# A helical minibinder against an MJ1316 domain protein

The target was the MJ1316 RNA cyclic group end recognition domain-containing protein from Aciduliprofundum.

Target sequence: MVRKILNEYKWRQDRDFNLIEVHYIDRLSPRGYAILKGEDIEDMGDRFIFTKNGMIPYHRVIRILYDGKIIYEKTRGYHNKYSKKP

Starting design: SKERRIRLIEDLVREFIESGGMDERELVRALKRFFARMAEAMNEEEFDEVVMSDRDMQLFVRFILKKREEEGNKRALREFLLRQLRFAFFQ

Modelled complex:
């Protein structure tokens, strides 16, 4: 799901991948998640996103935004309570 | 089993650091051994979410080789790799 969406936005000529934001769970962040910008993604593997600073497994991703609009939200039961908060 | 996962990660990092001349093929072999042992230390659902394919391993090995070349301090490299692997394989 996440990998498919990111690949679609990476390779479509009518999309600007630099407008992608990936929000992922990171307990060290004050708000419990961190933000990865599309410009910082160097490669996408089958299980992991590879960046300048490390790798992030796709299962940690909770939201993907494109041009400020949510295009993906994780839909697990108790995680749904986070998907609509401004 | 969590303690076993931690030990496997520490052993992998030690192998990467102490064998500073390991080439791409040797690093891939070490990763394959690591994942074979992690399969025994994790339940099937957890393992499936993080098991590296050949593509994941090639990308990770290239990342490791780049970091080893950029980071001259072995202690700092060890700490970075431990944090990264713990982040990837826990939670």

The 91-residue minibinder sat across a surface of target strands and loops. Its helix 3 lay by the target's Arg47 and His59, helix 4 ran from the Asp46 loop across Phe50 to Asn53, and helix 5 reached Tyr24, Pro57 and Arg60. All structures and outcomes here are model predictions, untested by experiment.

## Helices 3 and 4 and the connecting loop

The first candidate, E49K, was expected to be a stronger binder. In helix 3, lysine packed against the target's His59 just as glutamate had, so the contacts did not explain the gain. The mutation was carried into the parent sequence.

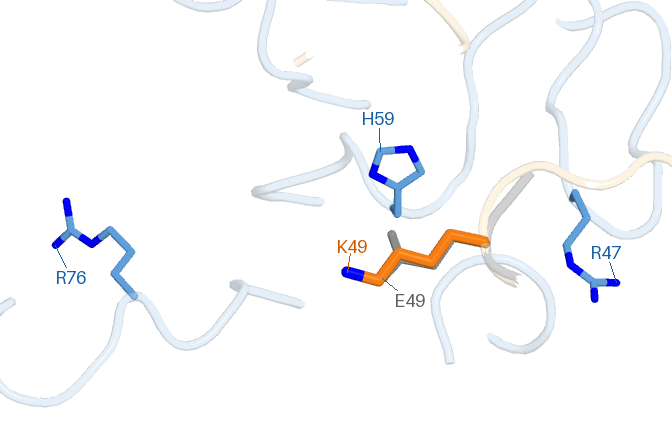
E49K beside target Arg47, His59 and Arg76, with the old side chain gray, the new one orange and target residues blue. Each close-up shows one of several predicted models, with close polar atoms joined by dashes; only those that persist from model to model count as bonds in the text.

With R55E, in helix 4, the modelled interaction got weaker. Arginine had hydrogen-bonded to the backbone of target Met44. Glutamate traded that bond for a salt bridge to target Arg3 and brought negative charge close to target Asp46, apparently a poor exchange. The binder's Phe63 also lost its packing on target Asn53.

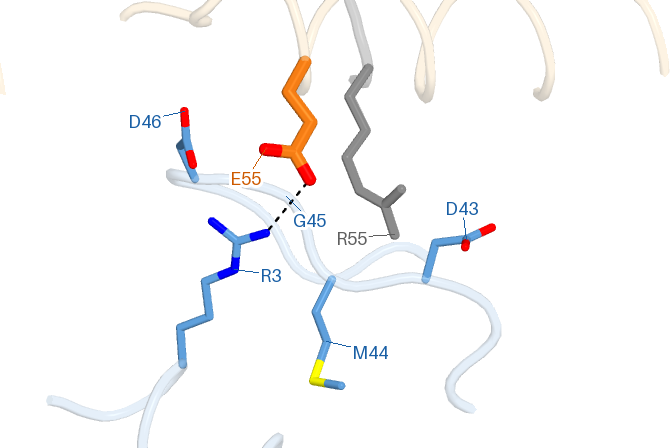
R55E with target Arg3, Met44 and Asp46.

R55N was also expected to bind more weakly. Neutral asparagine only grazed the target's Gly45 and Asp46, and both the Met44 bond and the Phe63 contact with Asn53 disappeared again. Charge repulsion therefore seemed unlikely to be the whole problem at this position.

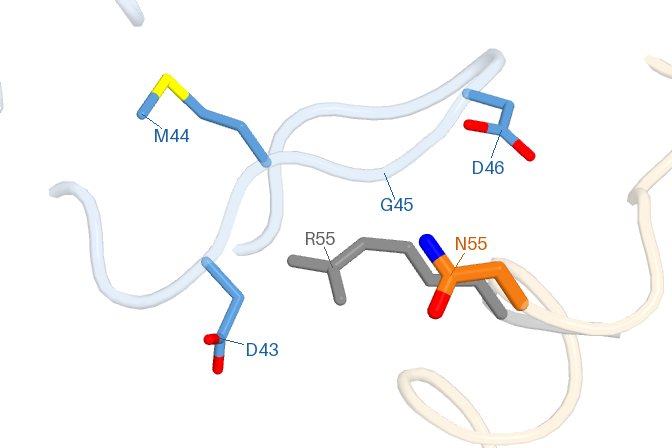
R55N with target Asp43, Met44, Gly45 and Asp46.

V51P, in the loop after helix 3, made the modelled interaction much weaker. Valine had hardly met the target's Arg47, whereas proline made a backbone hydrogen bond to it. However, the binder's Asp48 lost its hydrogen bond and salt bridge to Arg47, and Lys49 left His59. Proline's constrained backbone probably reshaped the loop, at a cost that a new salt bridge from binder Arg55 to target Asp46 could not repay.

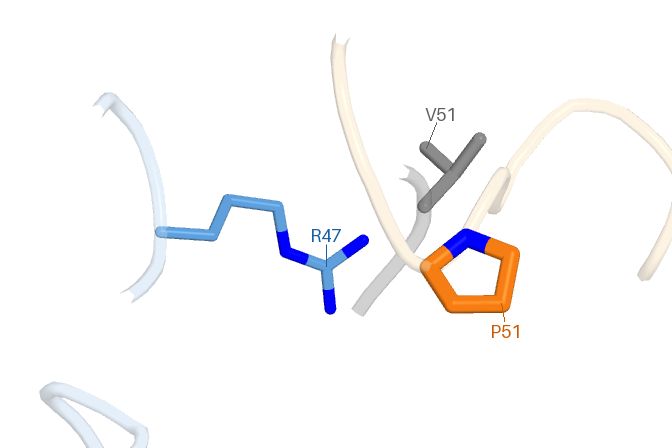
V51P beside target Arg47.

Next door, M52F gave a candidate expected to be a weaker binder. Phenylalanine kept methionine's packing on target Phe48 and Met55, but contacts shifted around it. Binder Asp48 lost its salt bridge to Arg47, and Lys49 exchanged His59 for a backbone bond to Arg47. The rigid ring may have fitted less easily than a flexible chain.

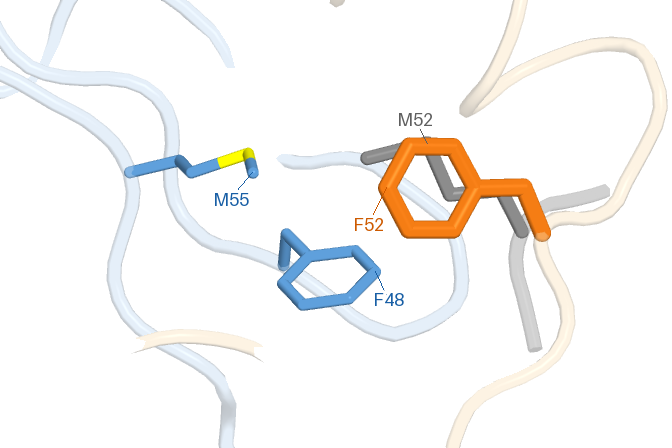
M52F against target Phe48 and Met55.

The modelled interaction also weakened with L59W, in helix 4. Leucine had packed on the target's Asp43 and Phe50, and tryptophan kept only Phe50. The binder's Phe60 lost its own contact with Phe50, and Phe80 left Asn53, suggesting that the larger ring crowded a well-packed patch.

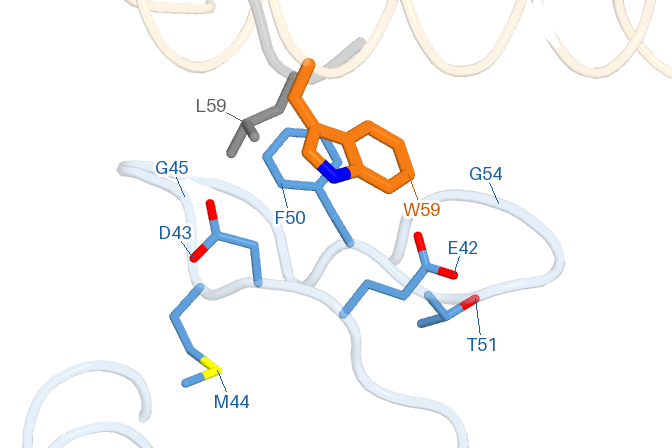
L59W among target Asp43, Phe50 and their neighbours.

Further along helix 4, K66E was predicted to be a weaker binder. Lysine had formed a salt bridge with the target's Glu42, while glutamate found no lasting contact. Removing a complementary charge plausibly explained the result, although that bridge was not present in every model containing Lys66.

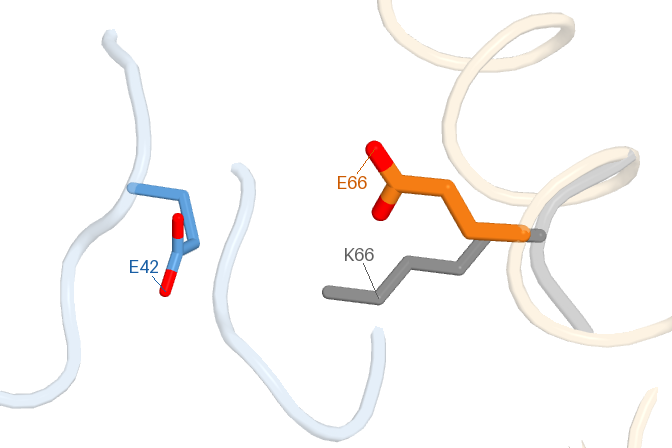
K66E beside target Glu42.

## The C-terminal end

Q91N left the modelled interaction essentially unchanged. The binder's terminal glutamine had only brushed target Arg27 and Arg60. With asparagine, the residue made a backbone hydrogen bond to Arg27, which brought no evident benefit, and the parent sequence kept Gln91.

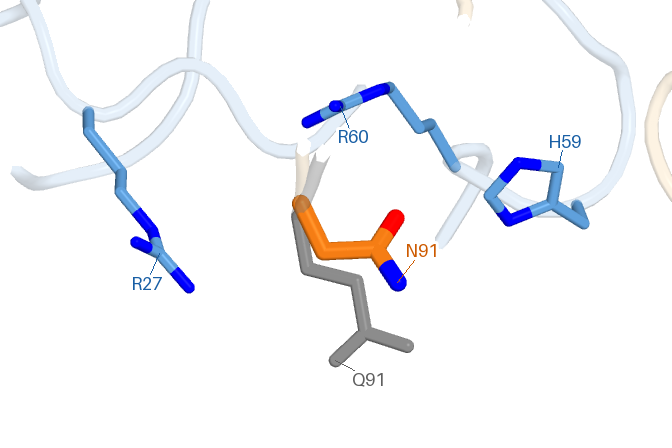
Q91N near target Arg27, His59 and Arg60.

With F90L, at the end of helix 5, the modelled interaction got stronger. Phenylalanine had been in only marginal contact with the target's Arg60, and leucine made no steady contact at all, so direct packing did not account for the gain. Shedding the ring may have helped the terminus settle, since the binder's Gln91 now packed on target Arg27 and hydrogen-bonded to its backbone. F90L joined E49K in the parent sequence.

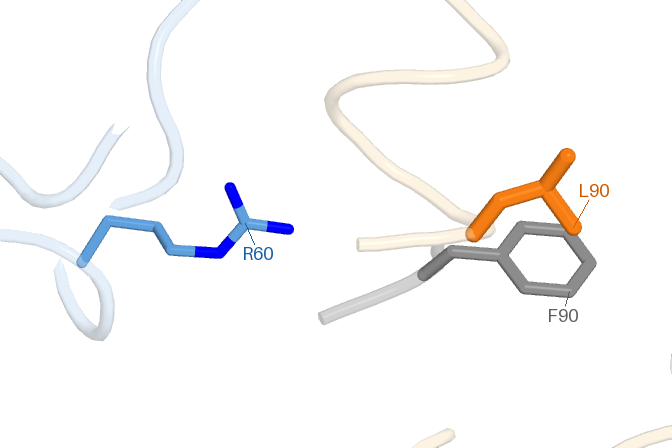
F90L near target Arg60.

## Around the target's Met55

M52Q was expected to be a much weaker binder. Glutamine still packed on the target's Phe48 but lost Met55, and far away the binder's Gln91 let go of Arg27. A polar amide probably suited this hydrophobic patch poorly. Together with M52F, this suggested that the position needed both nonpolar character and a suitable shape.

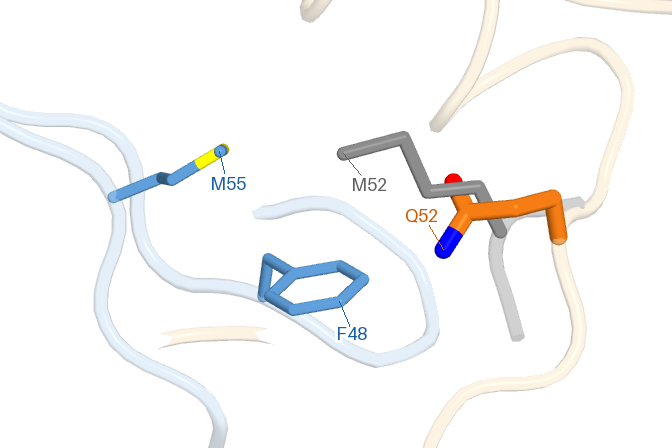
M52Q against target Phe48 and Met55.

Shortening a helix 5 side chain with Q84N made the modelled interaction weaker. Glutamine had packed on target Gly54 while hydrogen-bonding to the backbones of Asn53 and Met55. Asparagine kept the Met55 bond and packed on Gly54 and Met55, but lost the Asn53 bond. Being a methylene shorter, it apparently could not span the turn.

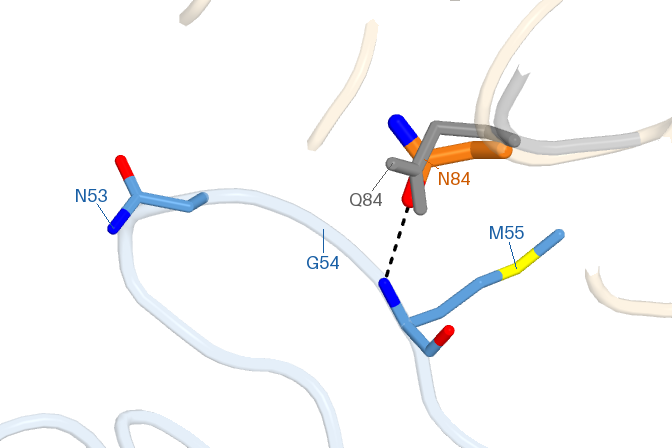
Q84N beside target Asn53, Gly54 and Met55.

## The Asp46 and Arg27 loops

R55E, tried again on the parent sequence that now carried Leu90, was once more expected to be a weaker binder. Glutamate again gave up the bond to target Met44, paired with Arg3 and sat near the like charge of Asp46. No contact was lost elsewhere this time, which pointed to a local cause.

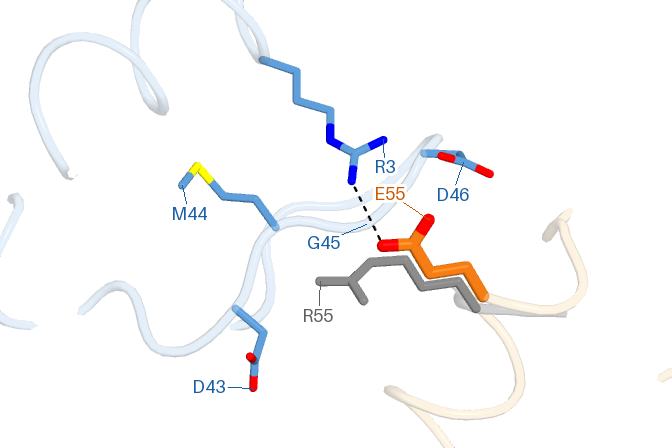
R55E with target Arg3, Met44, Gly45 and Asp46.

For Q91H, predicted binding stayed about the same. Glutamine's packing and backbone-directed bond at target Arg27 gave way to a histidine hydrogen bond with Arg27 and packing on Arg60. The terminus seemed to tolerate different polar side chains, and the mutation was not carried forward.

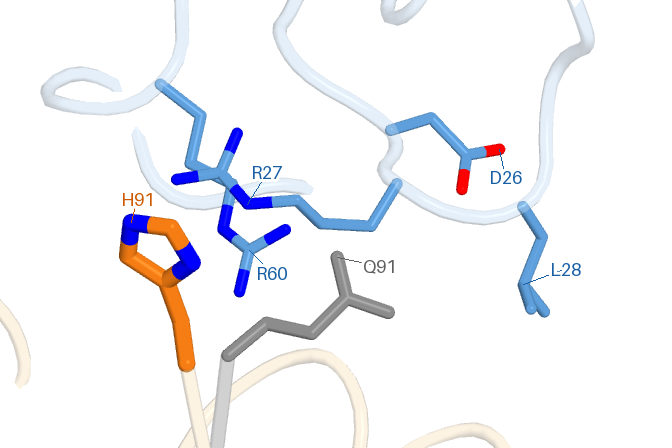
Q91H among target Asp26, Arg27, Leu28 and Arg60.

The modelled interaction became much weaker with R55S. Serine made only glancing contact with the target's Asp46 and none with Met44. Every replacement tried here had lost the Met44 backbone bond, suggesting that arginine's long reach and hydrogen-bond donors were what the site needed.

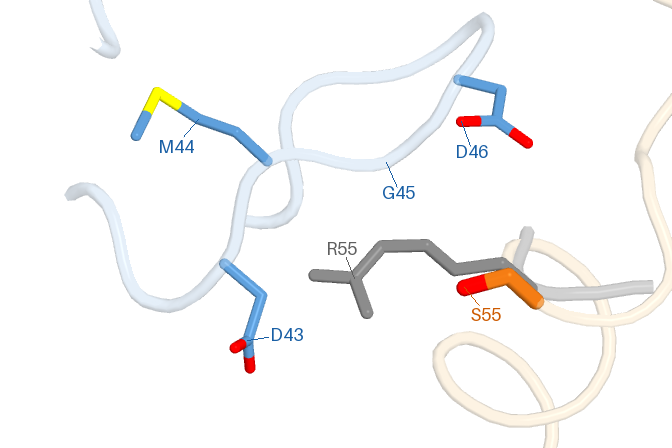
R55S with target Asp43, Met44, Gly45 and Asp46.

D56K, in helix 4, was expected to be a far weaker binder. Aspartate had nestled against the target's Gly45, Asp46 and Arg47, hydrogen-bonding to the backbones of Asp46 and Arg47 despite the nearby like charge. Lysine might seem a better match for Asp46, but its side chain cannot accept hydrogen bonds, and the candidate could not be placed reliably on the target.

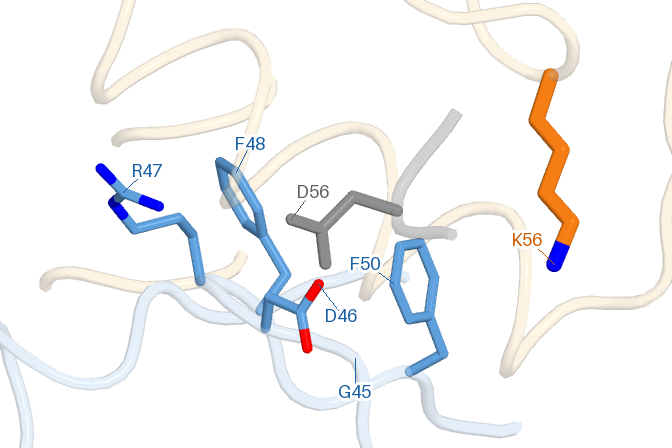
D56K laid onto the parent sequence's pose, with target Gly45, Asp46, Arg47, Phe48 and Phe50.

D56N likewise made the modelled interaction much weaker and left the binding orientation uncertain. Asparagine keeps nearly the same shape but replaces a carboxylate oxygen with a hydrogen-bond donor. The loop's backbone NH groups therefore probably needed the charged acceptor itself.

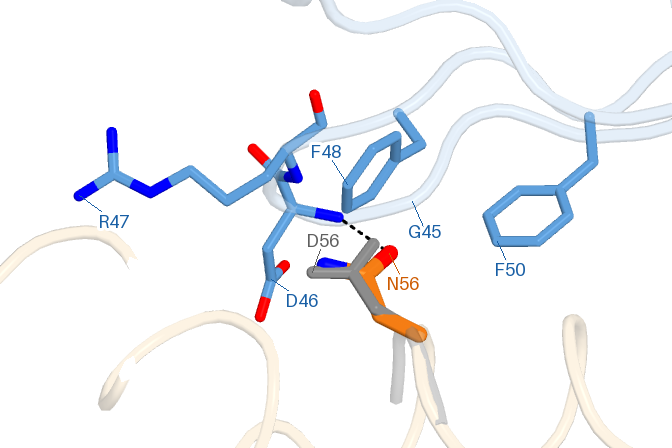
D56N with target Gly45, Asp46, Arg47, Phe48 and Phe50.

With D56M, too, the candidate was expected to be a much weaker binder, and no dependable arrangement emerged. Methionine offered hydrophobic bulk near the target's Phe48 and Phe50, but no good partner for the loop backbone. Positive, neutral polar and nonpolar replacements had all fared badly, consistent with Asp56 acting as an anchor.

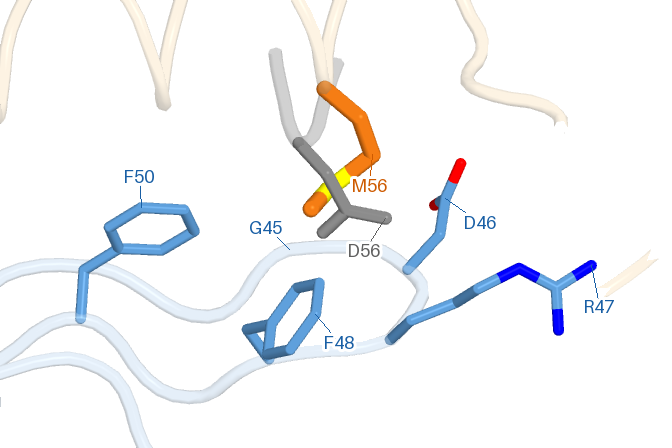
D56M with target Gly45, Asp46, Arg47, Phe48 and Phe50.

## The resulting complex

The best design was E49K+F90L. It was expected to be a much stronger binder than the starting design, and its interface was modelled with confidence.

Final sequence: SKERRIRLIEDLVREFIESGGMDERELVRALKRFFARMAEAMNEEEFDKVVMSDRDMQLFVRFILKKREEEGNKRALREFLLRQLRFAFLQ

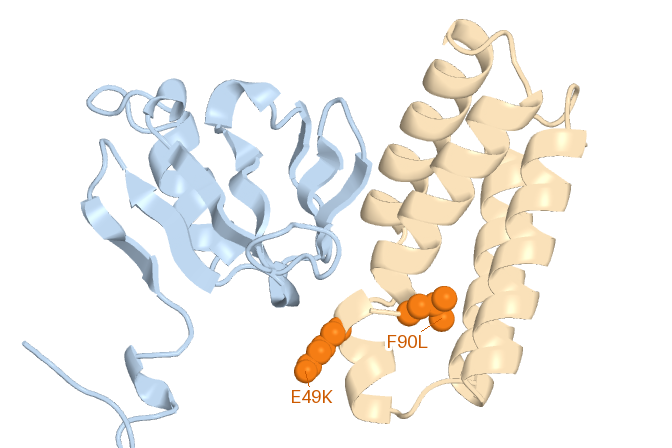
The whole final complex, with the target pale blue, the binder pale orange and the E49K and F90L side chains as orange spheres.

## What this target wants from a binder

The predictions favored side chains matched to the target's exposed backbone: a carboxylate at binder position 56 for the Asp46–Arg47 loop, a long donor at 55 for Met44, and a full-length glutamine at 84 for Asn53 and Met55. Between these, they favored flexible, medium-sized hydrophobic residues, with Met52 on target Phe48 and Met55, and Leu59 on Phe50. The binder's Phe60, Phe63, Phe80 and Phe87 supplied further packing but were never varied.

At the edges, the models preferred lysine to glutamate at 49 and 66, and leucine to phenylalanine at 90, while position 91 accepted several polar residues. They argued against proline at 51, larger rings at 52 or 59, an amide at 52, shorter side chains at 55 or 84, and replacing Asp56 merely because it sat near another acid.